Mutating a minibinder against the DjlA N-terminal domain-containing protein

The target is a co-chaperone DjlA N-terminal domain-containing protein from Bacteria candidate phyla.

Target sequence: MSSKLPAALGRTYLRCLILMARADGKILPEEIDFINAQAELLGLEERVLWAEVPNDLSFVEAAAVSPETALQIIKDCIFLANADGEYSPNERELLELLCARLGIRQEAFERLEARLIGLWRLIDRMRETYRPPADQNKGDRDRAGRPPRS

Starting binder sequence: NSSSMSSEEKKKYEKKKRKLKKKLMPDLKKKADEYLEKYSDLSDEEFDKLIQKKFGAFAKKKFAPYLDEVMAP

A model of the two together, with the target as the first chain:
Amino acid sequence: MSSKLPAALGRTYLRCLILMARADGKILPEEIDFINAQAELLGLEERVLWAEVPNDLSFVEAAAVSPETALQIIKDCIFLANADGEYSPNERELLELLCARLGIRQEAFERLEARLIGLWRLIDRMRETYRPPADQNKGDRDRAGRPPRS
Amino acid sequence: NSSSMSSEEKKKYEKKKRKLKKKLMPDLKKKADEYLEKYSDLSDEEFDKLIQKKFGAFAKKKFAPYLDEVMAP
Repeated sequence: MSSKLPAALGRTYLRCLILMARADGKILPEEIDFINAQAELLGLEERVLWAEVPNDLSFVEAAAVSPETALQIIKDCIFLANADGEYSPNERELLELLCARLGIRQEAFERLEARLIGLWRLIDRMRETYRPPADQNKGDRDRAGRPPRS
Repeated sequence: NSSSMSSEEKKKYEKKKRKLKKKLMPDLKKKADEYLEKYSDLSDEEFDKLIQKKFGAFAKKKFAPYLDEVMAP
């Protein structure tokens, strides 16, 4: 996250993330964790109240958002939308509306989307390699397969 | 489900996995952002090959020290 964002742009950024998290009516713990982490990086932990965020894009003023900030918003919204490995049609529709409002071309959005999904899947793959000890009984089974341990 | 895990064990496992992801996500996200910016000029195919090898290895390295904490008997 860019720590050089003016506070007003930082608030717009966080509000976009919050709107994305609410897109399906369900806010996941991973989404909350991500948003809070970005707020800490920006020094805005208590400056954006979730209840104040509209359920539409009315707070996004395209003329006040630089192309660089617009791409940061879209990048992190895509990242957030994929936080649990699920990327819903509602979230994608909201992203397309946000891109249109921010002046980001569909082709640029699709390229960024594909790249972020690829990166996210690699992170999620590492999460999948974490497994509880499935073979704790395997040692016991070999040792304790009802015959006396010889 | 015929897995070796009960429903309660699955919930405990997912909670541990979420906490680990939360702990590691700042570093993982920062590196992902660097890749998006640094390699923005690669084709999609070249980018995918690059991240499978390099970012995948990075992510694997970040998770590795914590496997014993989560997998402990």

All structures and binding outcomes here are computer predictions, not measurements.

1. Is the K17H/D33L variant worse at binding the target than the starting binder, which serves as the first template? Prediction: Yes, much worse, so the template stays. Binder H17 still touches target R127 but loses the lysine's contact with target Y130. Binder L33 rests against target F79 and gives up the aspartate's salt bridge to target K75. That lost charge pair is a plausible cost, though either mutation could be responsible.

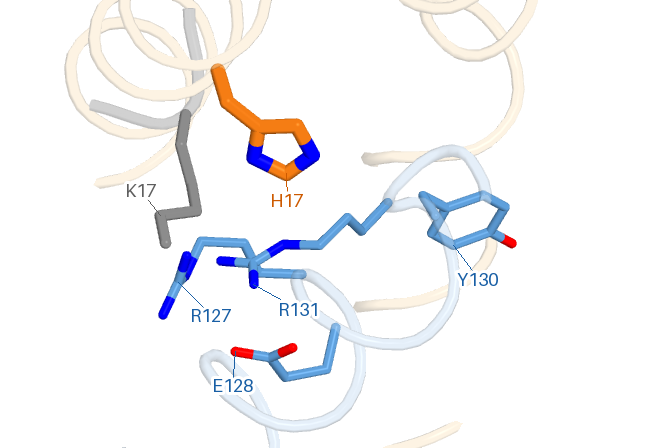
K17H near target R127, E128, Y130 and R131, with the old side chain gray, the new one orange and target residues blue. These views use one predicted model apiece and draw its polar contacts as dashes; the discussion ignores those that don't recur across predictions.

2. Does the Q52E/K60D variant retain, exceed or fall short of the template's binding? Prediction: It exceeds it and becomes the template. On the binder's second helix, Q52 only grazes target L122 and R125, while K60 lies against target M126. Both new acidic side chains form salt bridges with target R125. Matching this arginine's charge probably outweighs the contacts the first helix loses around target Y130.

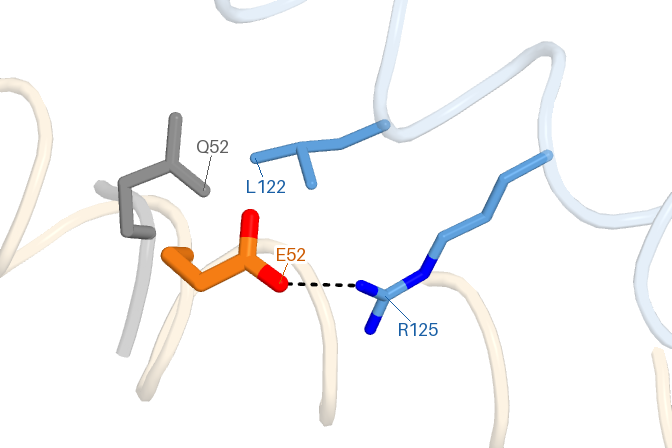
Q52E beside target L122 and R125.

3. Does the M5L/A32S variant weaken or strengthen association with the target? Prediction: Neither, and the template is unchanged. In the binder's opening loop, L5 reaches target P132, where methionine has no stable contact. In the first helix, A32 sits against target L119, whereas the more polar S32 only brushes that leucine's hydrophobic patch. The effects may be small or may cancel.

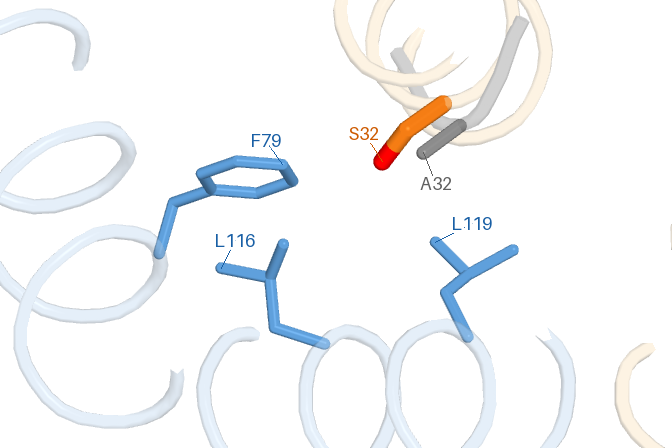
A32S with target F79, L116 and L119.

4. What is the verdict on I51M/E52L? Prediction: Detrimental, so neither mutation is kept. Binder I51 fits against target G118, L119 and L122, but methionine holds only L119. Next door in the binder, uncharged L52 cannot form the glutamate's salt bridge to target R125. Poorer packing and the lost charge pair may both contribute.

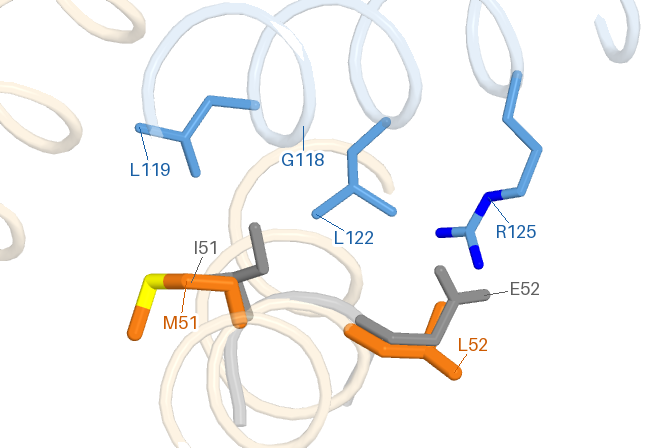
I51M and E52L facing target G118, L119, L122 and R125.

5. Is the I51R/M71L variant expected to keep, gain or lose binding? Prediction: Likely to lose a great deal, and it is set aside. Binder R51 touches the same target residues as isoleucine, but brings a charge to a nonpolar patch on an arginine-rich helix. Near the binder's C-terminus, L71 loses the methionine's contact with target Y130. Either change could explain the drop.

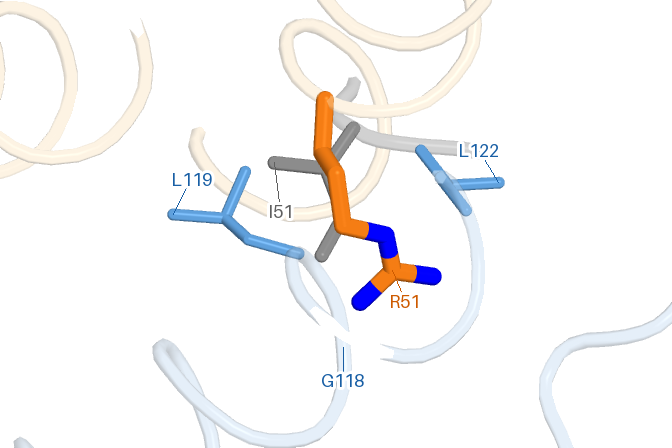
I51R against target G118, L119 and L122.

6. Is the L42D/E52Q variant a worse binder than the template? Prediction: Yes, it is worse, and the template stands. Position 42, in the loop between the binder's helices, keeps its backbone hydrogen bonds to target R111 and R115. Binder Q52 loses the salt bridge to target R125, and binder G56 loses its backbone hydrogen bond there too. This again suggests that position 52 suits an acid, although L42D may share the blame.

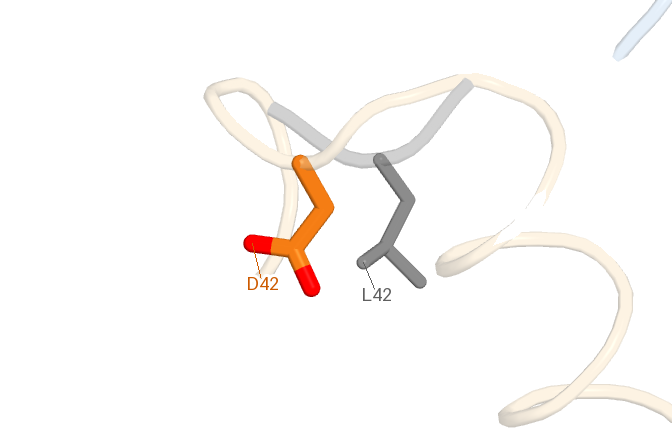
L42D, with no target residue near enough to be drawn.

7. Does the S2V/P26Q variant retain, exceed or fall short of the template's binding? Prediction: It exceeds it, and both mutations are carried forward. Binder position 2 has no stable target contact as serine or valine. Q26 gains a contact with target A37, and removing proline may relax the binder's first helix. The pose also shifts: binder Y13 meets target A134 and binder K21 pairs with target E30, while binder K17 leaves target R127. The gain cannot be assigned to one mutation.

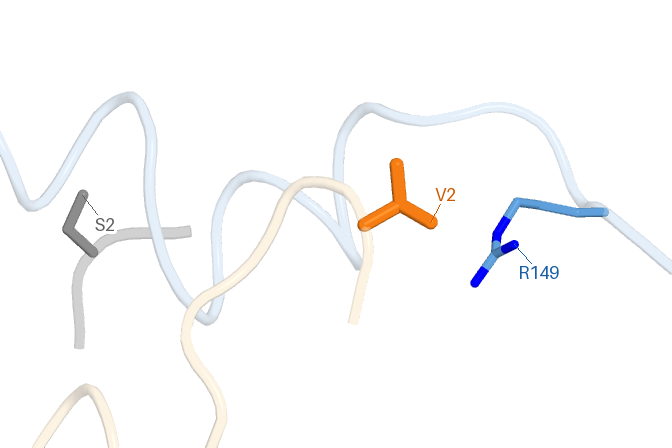
S2V and target R149, with the old binder laid onto the new pose.

8. Does the L42M/F63Y variant weaken or strengthen the association? Prediction: It weakens it and is not adopted. Binder M42 preserves the loop's backbone hydrogen bonds. On the second helix, Y63 keeps the phenylalanine's contacts with target I123, M126 and R127 but loses target Y130, as does binder D60. A looser hold on that tyrosine may matter, but so may an effect of M42 on the loop.

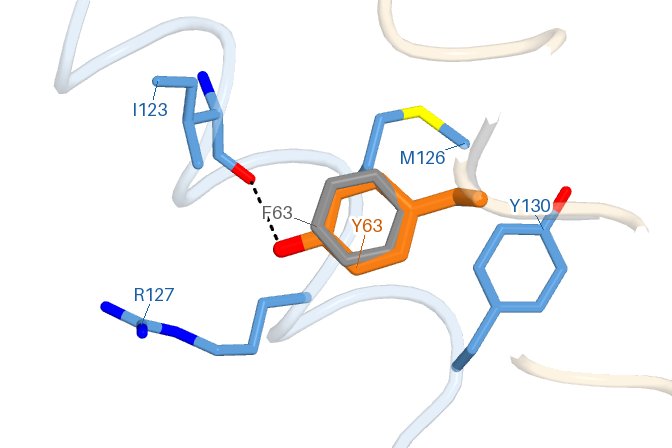
F63Y among target I123, M126, R127 and Y130.

9. What is the verdict on D33K/S43A? Prediction: Strongly detrimental, so the template remains. In the template, binder D33 forms a salt bridge with target K75, and binder S43 hydrogen-bonds through its backbone to target R115. The variant cannot be placed reliably on the target, so its contacts are unknown. Repulsion between the new lysine and target K75 is plausible, and would fit the decline seen when D33L removes the acid.

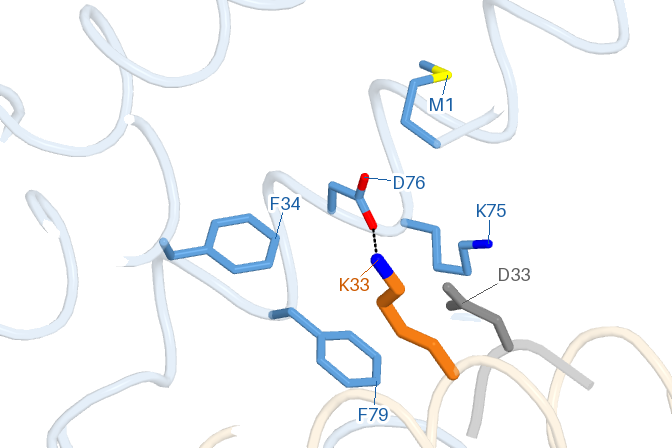
D33K near target M1, F34, K75, D76 and F79.

10. Is the K21M/A64K variant expected to keep, gain or lose binding? Prediction: Likely to gain binding, making it the new template. Binder M21 gives up the lysine's salt bridge to target E30 and only skims target R127. Binder position 64 touches target Y130 as either alanine or lysine. The longer side chain might cover more of the ring, but the contacts do not clearly explain the gain.

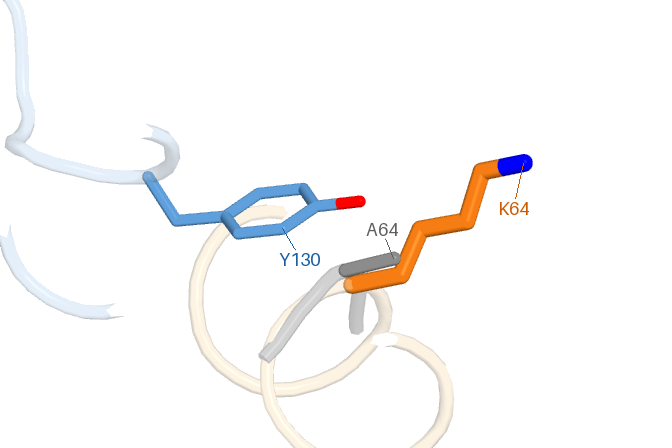
A64K beside target Y130.

11. Is the K17M/R18H variant worse at binding than the template? Prediction: Yes, far worse, and it is dropped. In this template, binder K17 forms a salt bridge with target D135, and binder R18 forms one with target D33 while touching target P29. M17 has no lasting contact, and H18 offers target D33 a hydrogen bond in place of the charge pair. This stretch of the first helix appears to need positive charge opposite the target's aspartates.

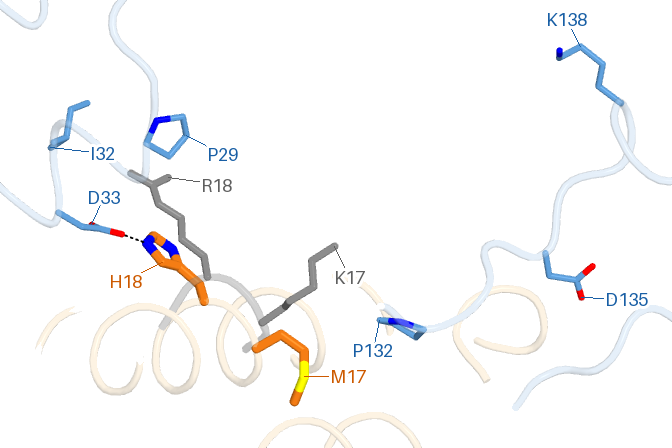
R18H and K17M with target P29, I32, D33, P132, D135 and K138.

12. Does the V2L/F63Y variant retain, exceed or fall short of the template's binding? Prediction: It retains it, without displacing the template. Binder L2 touches target A134, as valine now does. Binder Y63 keeps target Y130 this time, along with M126 and R127, but loses target I123. Tyrosine thus seems tolerable here. The decline in variant 8 may reflect L42M or the different template.

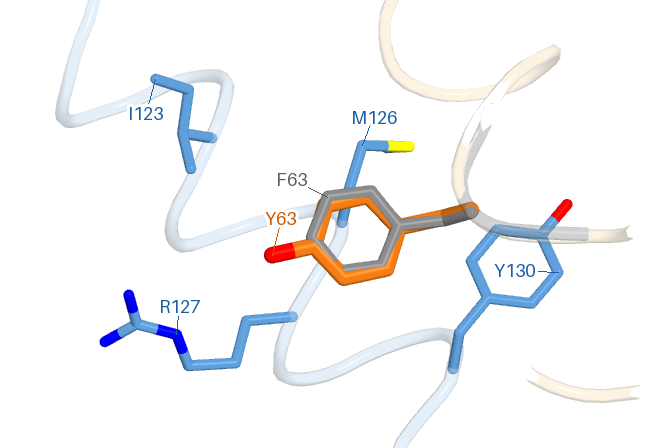
F63Y alongside target I123, M126, R127 and Y130.

13. Does the E14N/F63E variant weaken or strengthen the association? Prediction: It weakens it greatly, and the template holds. Binder N14 removes a negative charge near target D135, which by itself might help. Binder E63 keeps target M126 and hydrogen-bonds to target T129, but loses the ring's contacts with target I123, R127 and Y130. Binder K17 also loses its salt bridge to target D135. Removing the aromatic ring is the likelier cause, though it is not tested alone.

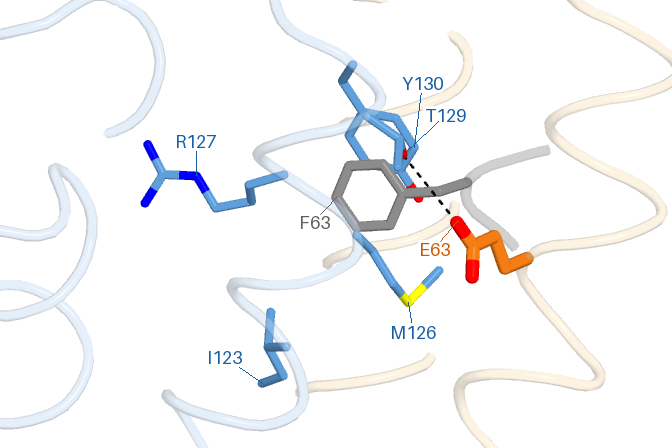
F63E with target I123, M126, R127, T129 and Y130.

14. What is the verdict on Q26E/F47Y? Prediction: Neutral, so the template is kept. Binder E26 touches target A37 just as glutamine does. Early in the binder's second helix, Y47 preserves the phenylalanine's contact with target R115 and adds a hydrogen bond to that residue's backbone. The new bond brings no evident net gain, perhaps because it only replaces one with water.

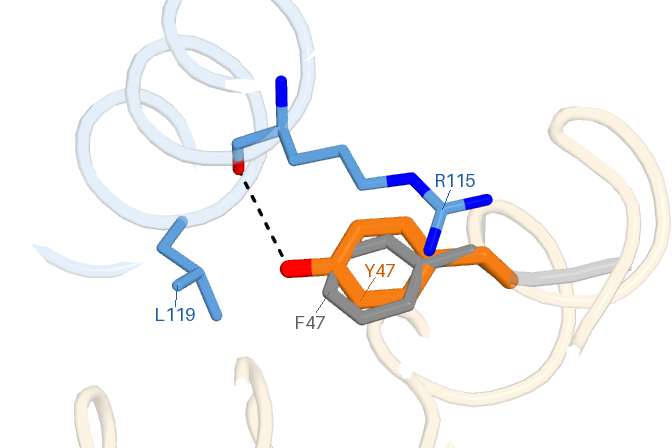
F47Y next to target R115 and L119.

15. Is the Y13N/K30Y variant expected to keep, gain or lose binding? Prediction: Likely to lose much of it, leaving the template in place. Binder Y13 lies against target A134 and hydrogen-bonds to target D135. The shorter asparagine does neither, and binder V2 also loses target A134. Binder position 30 has no stable target contact before or after, so suspicion falls mainly on Y13N.

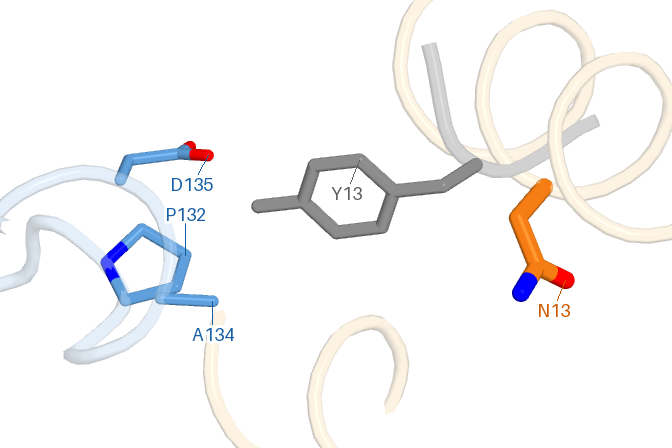
Y13N near target P132, A134 and D135.

16. Is the K29H/D60E variant a worse binder than the template? Prediction: No, it is equivalent, and the template stays. Binder H29 keeps the lysine's contacts with target F34 and F79, and replaces its salt bridge to target D76 with a hydrogen bond. It also removes a like charge near target K75, which may compensate. Binder E60 reproduces the aspartate's contacts with target M126 and Y130, including the hydrogen bond to the tyrosine.

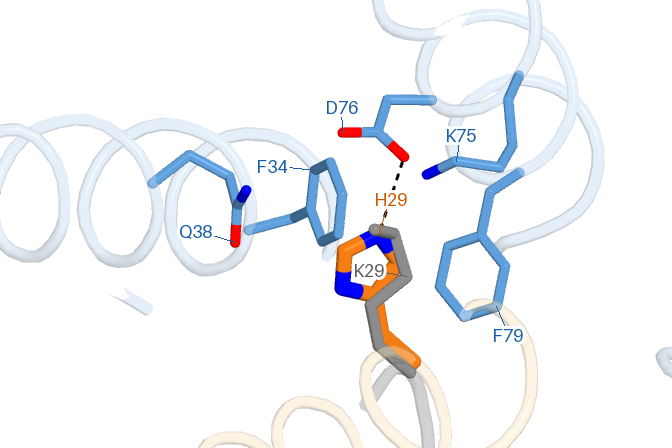
K29H among target F34, Q38, K75, D76 and F79.

The best design overall is variant 10, which carries S2V, K21M, P26Q, Q52E, K60D and A64K. It is predicted to bind far better than the starting binder, and its interface is modelled with confidence.

Final binder sequence: NVSSMSSEEKKKYEKKKRKLMKKLMQDLKKKADEYLEKYSDLSDEEFDKLIEKKFGAFADKKFKPYLDEVMAP

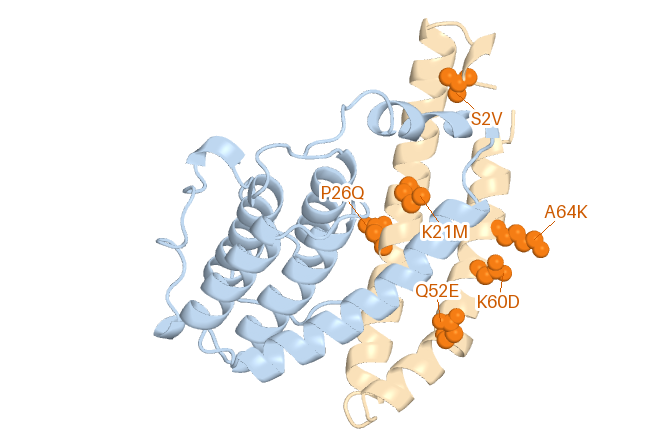
The final complex, with the target pale blue, the binder pale orange and side chains that differ from the start as orange spheres.

What does this target want from a binder? The predictions favor a hydrophobic face along the target helix running from L112 to Y130. Binder I51 and an aromatic residue at 63 supply part of it, together with L28, L36 and F55, which no variant changes. Around that face they favor matched charges: binder D33 opposite target K75, binder E52 opposite target R121 and R125, and binder K17 and R18 opposite target D135 and D33, respectively. They also favor binder Y13 against target A134 and D135, and either acid at binder position 60. The binder's connecting loop holds target R115 through backbone hydrogen bonds and a salt bridge from D44.

Binder positions 2, 26, 29 and 47 appear to accept related side chains. The predictions argue against removing the charges at binder positions 17, 18, 33 and 52, putting a charge at 51 or 63, or shortening Y13. Because every variant pairs two mutations, these preferences for individual positions remain inferences.